# Substitutions in a nanobody directed at HypA

The target was HypA, a hydrogenase maturation factor from the Terrabacteria group: MHELPITENILSIALKHAQAAGARRVTDIHIVLGKFSSIVDDSVQFYWDLISGGTICEGARLHFQRLTPRMRCQDCQHEFEVTGEIQPCPQCNSLNLTLLSGDEFYLESIEIER

The starting binder was a nanobody: QVQLVESGGGLAKPGGSLRLSCVATGTLYSIDIMGWYRQAPGKDRELVAEIYKYGVRWYADSVKGRFTISRDDAKNAVYLQMSDLKSEDTAVYYCNIIDEDEDSEDDEEYDYWGQGTRVTVSS

Backbone model:
């Protein structure tokens, strides 16, 4: 169960920054996730609903943006985006691939009321 | 002395887009708040959007969902991406920056304004 600690961290960061800005309420939270991240949107939303109660983040709308993964072929060094299932290198058909990006998870921005 | 230079205004059709830019030059401490105001003919100046440190944003209800504010601290710049423009968005847009001397005992703040850039939305 990995989504609770991550959701707690997002809430803590959002509260810190919103309070520093003098916010009365946080209305929107924008989260970036790589498509290959093990984090599940619905689990983050579920824990958010549980832990944000009684804070200025209660009821905030969560927005998830999934980033397209990028890979590099270790045999020919070609770099490419993966839009679906992991596939062989499009240049040399190798399966010897390394993930360059696509497992990210971070708070991108928040929107507030004052 | 700090100077703010706006650019990117002009003429647009309804439903169109414009991107406003504002670059601050001079000796700055630590920019706390960057924002955009606008003043339509015959109306008072109004706050359109603000961006704080760490990606905190505020929008007026009239532009929420259509405008996006962003900042680039390396360039001391603030941007306003305006989409789905309406005739009601016609105004002179002013950049505003609040610079804070965090090392002073009173956290002194310095308020700077740009000269304005005109946005006209007409059919």

The site combined HypA's helical residues H17 and A21 with a strand running from E108 to E113 and the terminal R114. The nanobody's CDR2 lay along that strand, pairing backbone to backbone with target I110 and I112.

Structures and outcomes alike came from a model's predictions, with nothing measured in an assay. Numbering is sequential along each chain and follows no antibody scheme.

## Step 1: R to K at position 57

Binder R57 packed against and hydrogen-bonded to target S109, while its backbone paired with target I110 and I112. The lysine variant ranked better and became the current lead. K57 lost only the S109 hydrogen bond, and the binder's framework residue K64 gained one to target T27, which may account for the advantage.

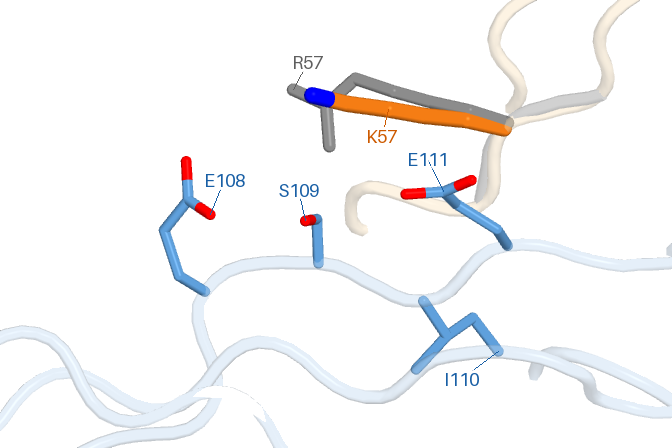
R to K at position 57 beside target E108 to E111, with the old side chain gray, the new one orange and target residues blue. These views use one predicted model apiece and draw its polar contacts as dashes; a bond that most other predictions lack is treated as absent in the text.

## Step 2: K to Y at position 57

Binder K57 rested on target S109 within the paired strands. With tyrosine there, the design ranked far worse, and the model could not place it reliably. A rigid ring may fit poorly where flexible lysine and arginine were accommodated.

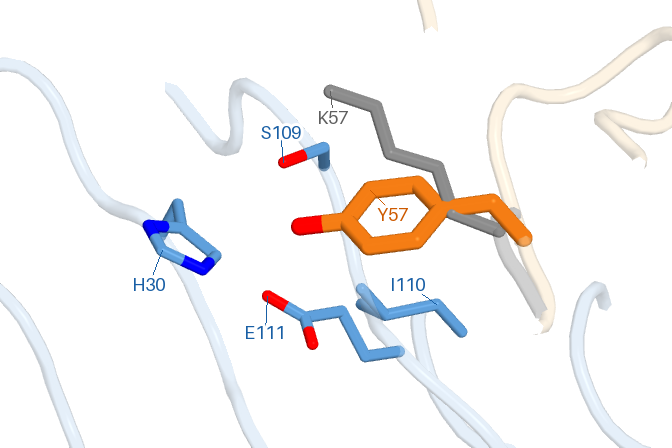
K to Y at position 57, overlaid on the earlier pose, with target H30 and S109 to E111.

## Step 3: K to R at position 57, E to P at 102, E to D at 105

Of these binder residues, only K57 steadily touched HypA; the other two lay in CDR3. The variant ranked worse. R57 kept the backbone pairing without packing on target S109, and neither CDR3 replacement made a lasting contact. This agreed with step 1, although the arginine's share was not isolated.

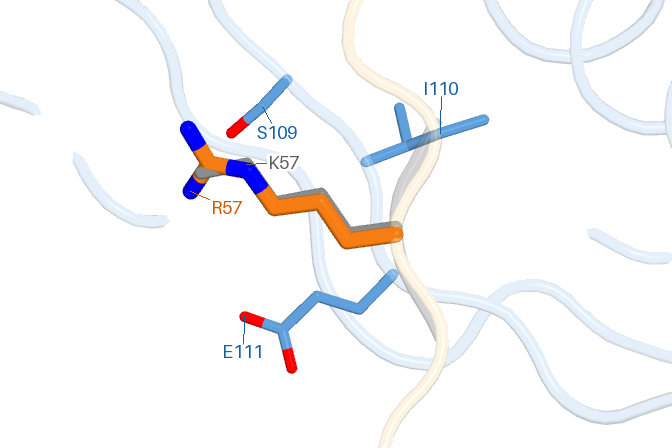
K to R at position 57, with target S109 to E111.

## Step 4: Y to I at position 54, G to V at 55, Y to H at 59

Binder Y54 and Y59 lay against target H17 and E111 respectively, and G55 bonded to the backbone of target I110. By the model, the variant was less likely to bind. Yet I54 still met target H17, V55 reached target E108 and S109, H59 hydrogen-bonded to target E111, and binder K64 gained a salt bridge to target E113. These added contacts did not explain the decline.

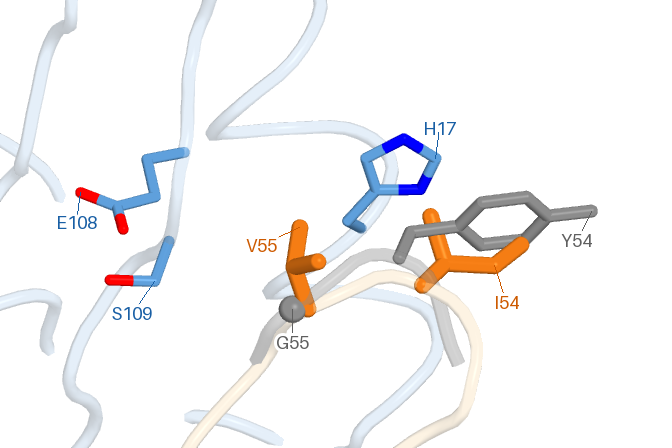
G to V at position 55 and Y to I at 54, with target H17, E108 and S109.

## Step 5: G to Y at position 55

Binder G55 offered only its backbone hydrogen bond to target I110. Tyrosine left the ranking about level and was not adopted. Y55 kept that bond and leaned on target S109, while binder V56 reached target A21. There was apparently room for a ring, but little reward.

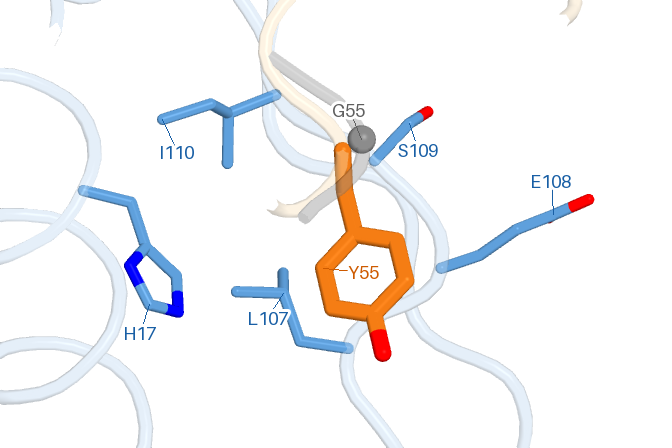
G to Y at position 55, with target H17 and L107 to I110.

## Step 6: E to L at position 50, Y to F at 54, K to A at 57

Binder E50 formed a salt bridge with target R114, while Y54 and K57 touched target H17 and S109. The combination ranked far worse, with no dependable binding geometry. Leucine cannot form the salt bridge, a plausible cause, though the other substitutions may have contributed.

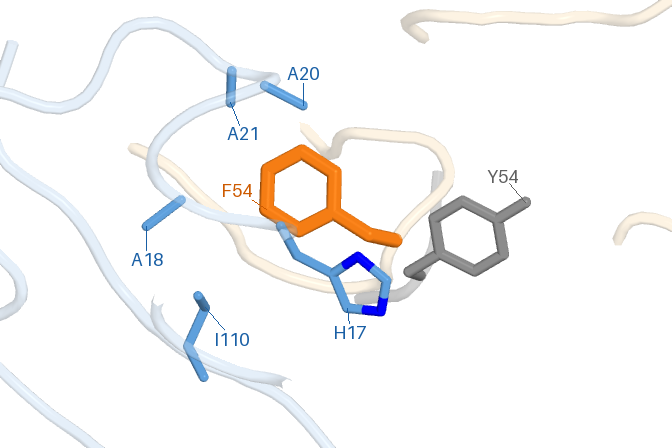
Y to F at position 54, overlaid on the earlier pose, with target H17, A21 and I110.

## Step 7: E to L at position 50, Y to K at 54, K to R at 57

The same binder positions, facing target R114, H17 and S109, changed again. The model judged binding far less likely and settled on no clear arrangement. Keeping a positive charge at 57 was not enough, and the missing glutamate remained a shared suspect.

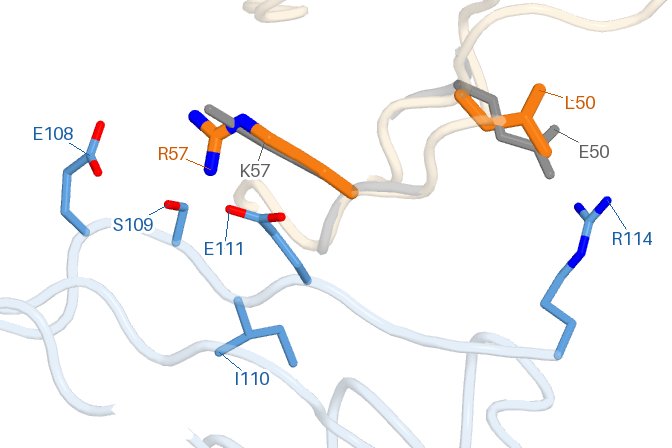
K to R at position 57 and E to L at 50, overlaid on the earlier pose, with target E108 to E111 and R114.

## Step 8: Y to F at position 59

Binder Y59 packed against target E111. Removing its hydroxyl made no appreciable difference to the ranking, and the current lead stayed. F59 kept the packing, suggesting that the ring sufficed. Binder K64 lost its bond to target T27, casting doubt on that bond's importance in step 1.

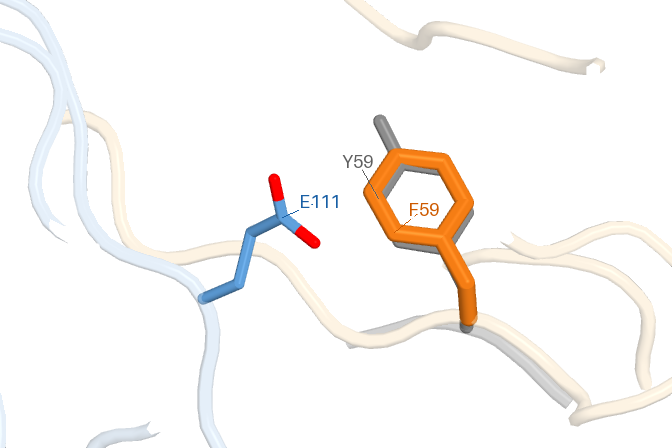
Y to F at position 59, with target E111.

## Step 9: Y to F at position 54, V to N at 56, Y to N at 59

Binder V56 nestled among target H17, I110 and I112, while the two tyrosines met target H17 and E111. This variant ranked far worse and yielded no trustworthy complex. Polar asparagine probably suited the largely nonpolar patch around position 56 poorly, but that substitution was not tested alone.

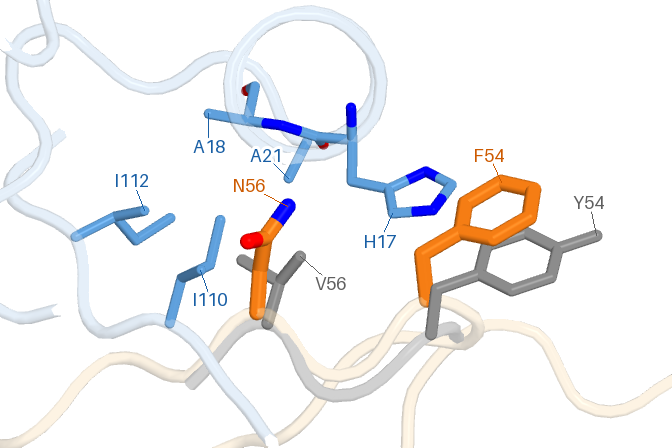
V to N at position 56 and Y to F at 54, overlaid on the earlier pose, with target H17, A21, I110 and I112.

## Step 10: K to R at position 57, W to F at 58, S to A at 104

Binder W58 spanned target I112, E113 and R114, K57 touched target S109, and binder S104 had no steady partner. Predicted binding became less likely. F58 reached the same residues, R57 hydrogen-bonded to target S109, and A104 stayed uninvolved. The return to arginine could explain the drop, so the smaller ring was not necessarily responsible.

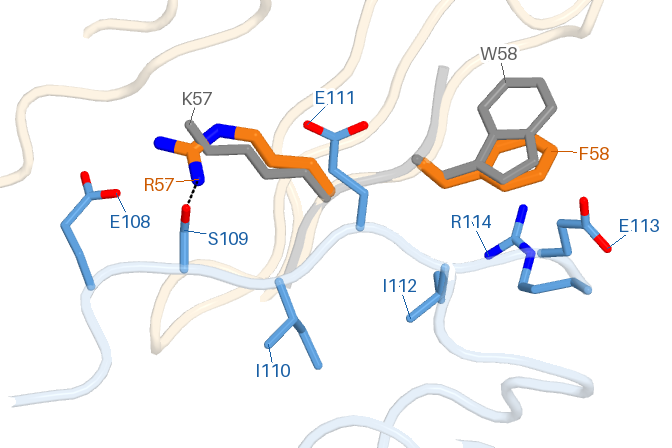
K to R at position 57 and W to F at 58, with target E108 to R114.

## Step 11: Y to N at position 52, Y to W at 54, Y to D at 59

Binder Y52 touched target A21 and hydrogen-bonded to target R114; the other tyrosines met target H17 and E111. The design ranked worse. It also docked differently, with N52 bonding to target I86, W54 grazing target E85, and D59 bonding to target Q74 and L97 to T98 and L99. Replacing three contacting tyrosines together may have made the original site less attractive.

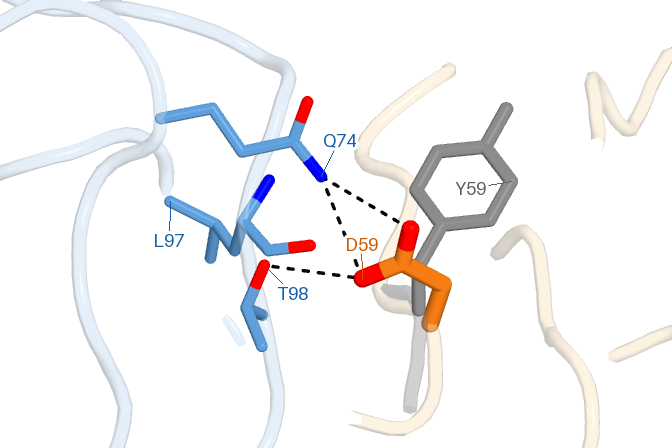
Y to D at position 59, with the old binder overlaid on the new pose beside target Q74, L97 and T98.

## Step 12: W to E at position 58

The indole of binder W58 covered target I112 to R114. Glutamate made binding far less likely by the model, leaving the binder's placement uncertain. A charge complementary to target R114 apparently could not replace aromatic packing.

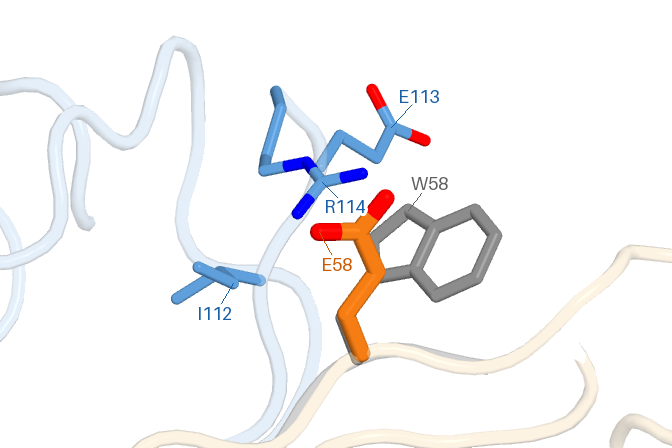
W to E at position 58, overlaid on the earlier pose, with target I112 to R114.

## Step 13: E to R at position 50

Binder E50 paired with the positive charge of target R114. The charge reversal ranked far worse and gave no credible pose. Repulsion between the two arginines was a likely contributor.

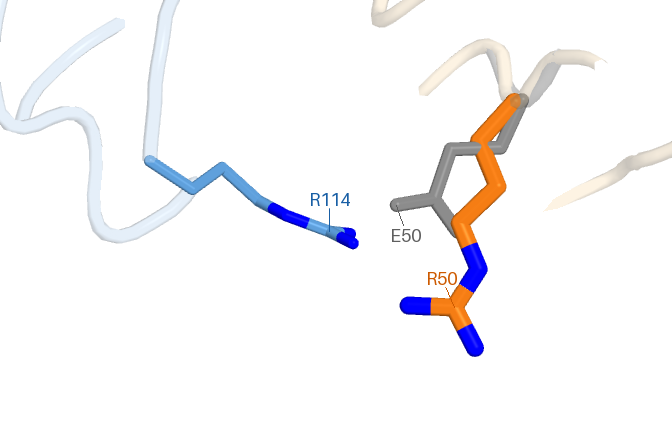
E to R at position 50, overlaid on the earlier pose, with target R114.

## Step 14: E to I at position 50

Here an uncharged, branched side chain replaced the binder's salt-bridge partner for target R114. It too ranked far worse, without a reliable complex. Repulsion alone therefore could not explain the pattern: every variant lacking E50 fell sharply, pointing to the salt bridge itself.

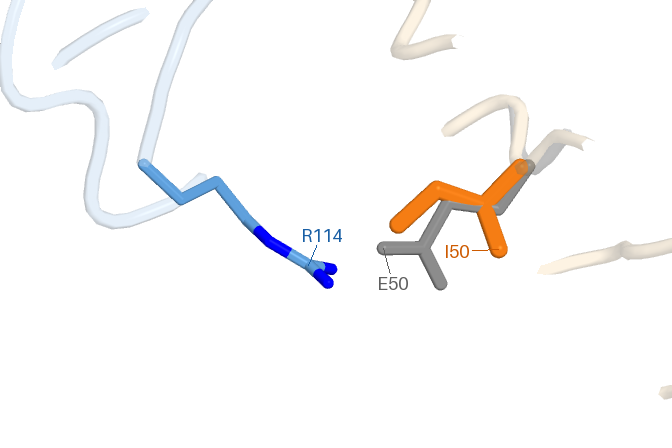
E to I at position 50, overlaid on the earlier pose, with target R114.

## Step 15: G to K at position 55

Binder G55 held target I110 through its backbone. With lysine, the model found binding about as likely as before, and the current lead remained. K55 preserved the bond and lay against target E108 and S109 without forming a salt bridge, again suggesting a tolerant position.

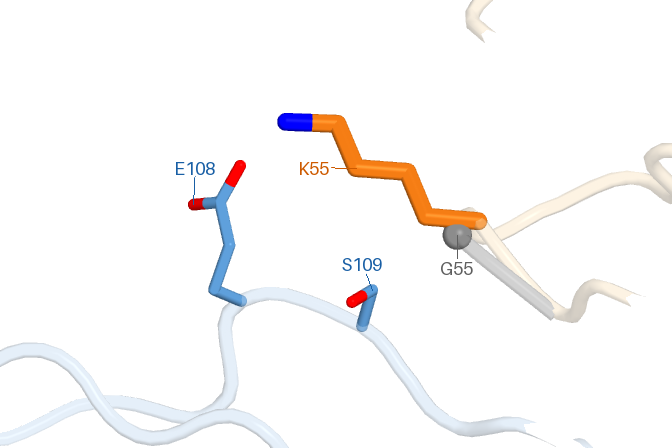
G to K at position 55, with target E108 and S109.

## Step 16: Y to D at position 52, G to Y at 55, W to Y at 58

Binder Y52 contacted target A21 and R114, G55 bonded to target I110, and W58 covered target I112 to R114. The variant ranked far better and became the current lead. D52 only brushed target A21, Y55 added packing on target S109, and Y58 rested on target R114 alone.

These contacts did not explain the gain. Since Y55 alone had been neutral, position 52, position 58 or the combination presumably mattered. An extra negative charge near target R114 might have helped, although D52 formed no salt bridge.

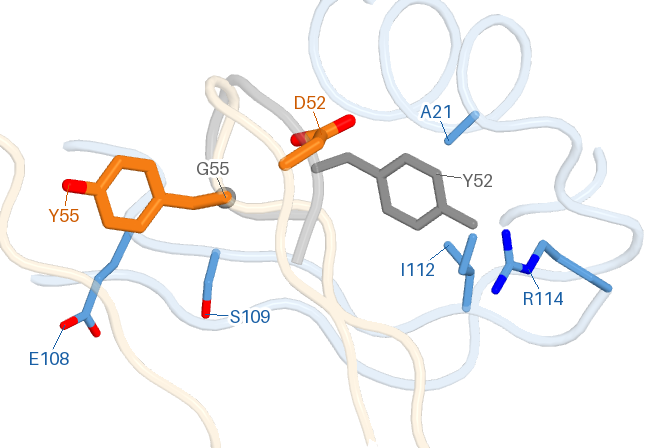
G to Y at position 55 and Y to D at 52, with target A21, E108, S109, I112 and R114.

## The resulting design

The best design carried K57 from step 1 and D52, Y55 and Y58 from step 16. It ranked far better than the start, with moderate confidence in its predicted interface.

Its sequence was: QVQLVESGGGLAKPGGSLRLSCVATGTLYSIDIMGWYRQAPGKDRELVAEIDKYYVKYYADSVKGRFTISRDDAKNAVYLQMSDLKSEDTAVYYCNIIDEDEDSEDDEEYDYWGQGTRVTVSS

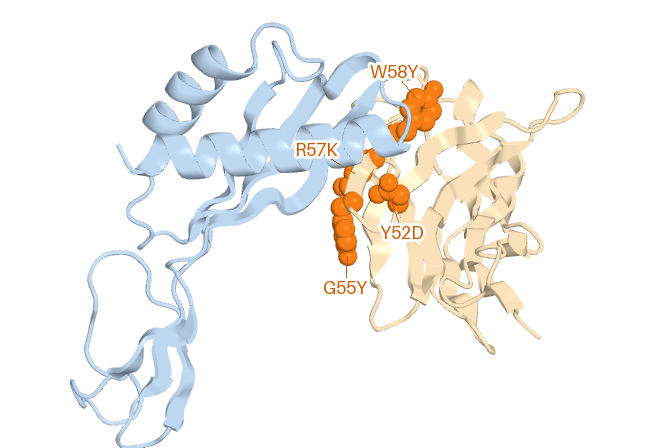
The final complex, with HypA pale blue, the nanobody pale orange and side chains that differ from the start as orange spheres.

## What HypA wants from a binder

The predictions favored a CDR2 whose backbone at positions 55 and 57 paired with target I110 and I112, together with a glutamate at 50 to meet target R114. Lysine was preferred at binder position 57 and an aromatic ring at 58. Nonpolar valine at 56 appeared to suit the patch between HypA's helix and strand, though that evidence came from a combined substitution. Position 59 accepted tyrosine or phenylalanine, and 55 accepted glycine, tyrosine or lysine. D52, Y55 and Y58 were favored as a set, with Y54 retained against target H17.

The predictions argued against removing or reversing the charge at binder position 50, and against tyrosine at 57, glutamate at 58 and, less certainly, a polar residue at 56. Extra contacts alone did not make a design rank better.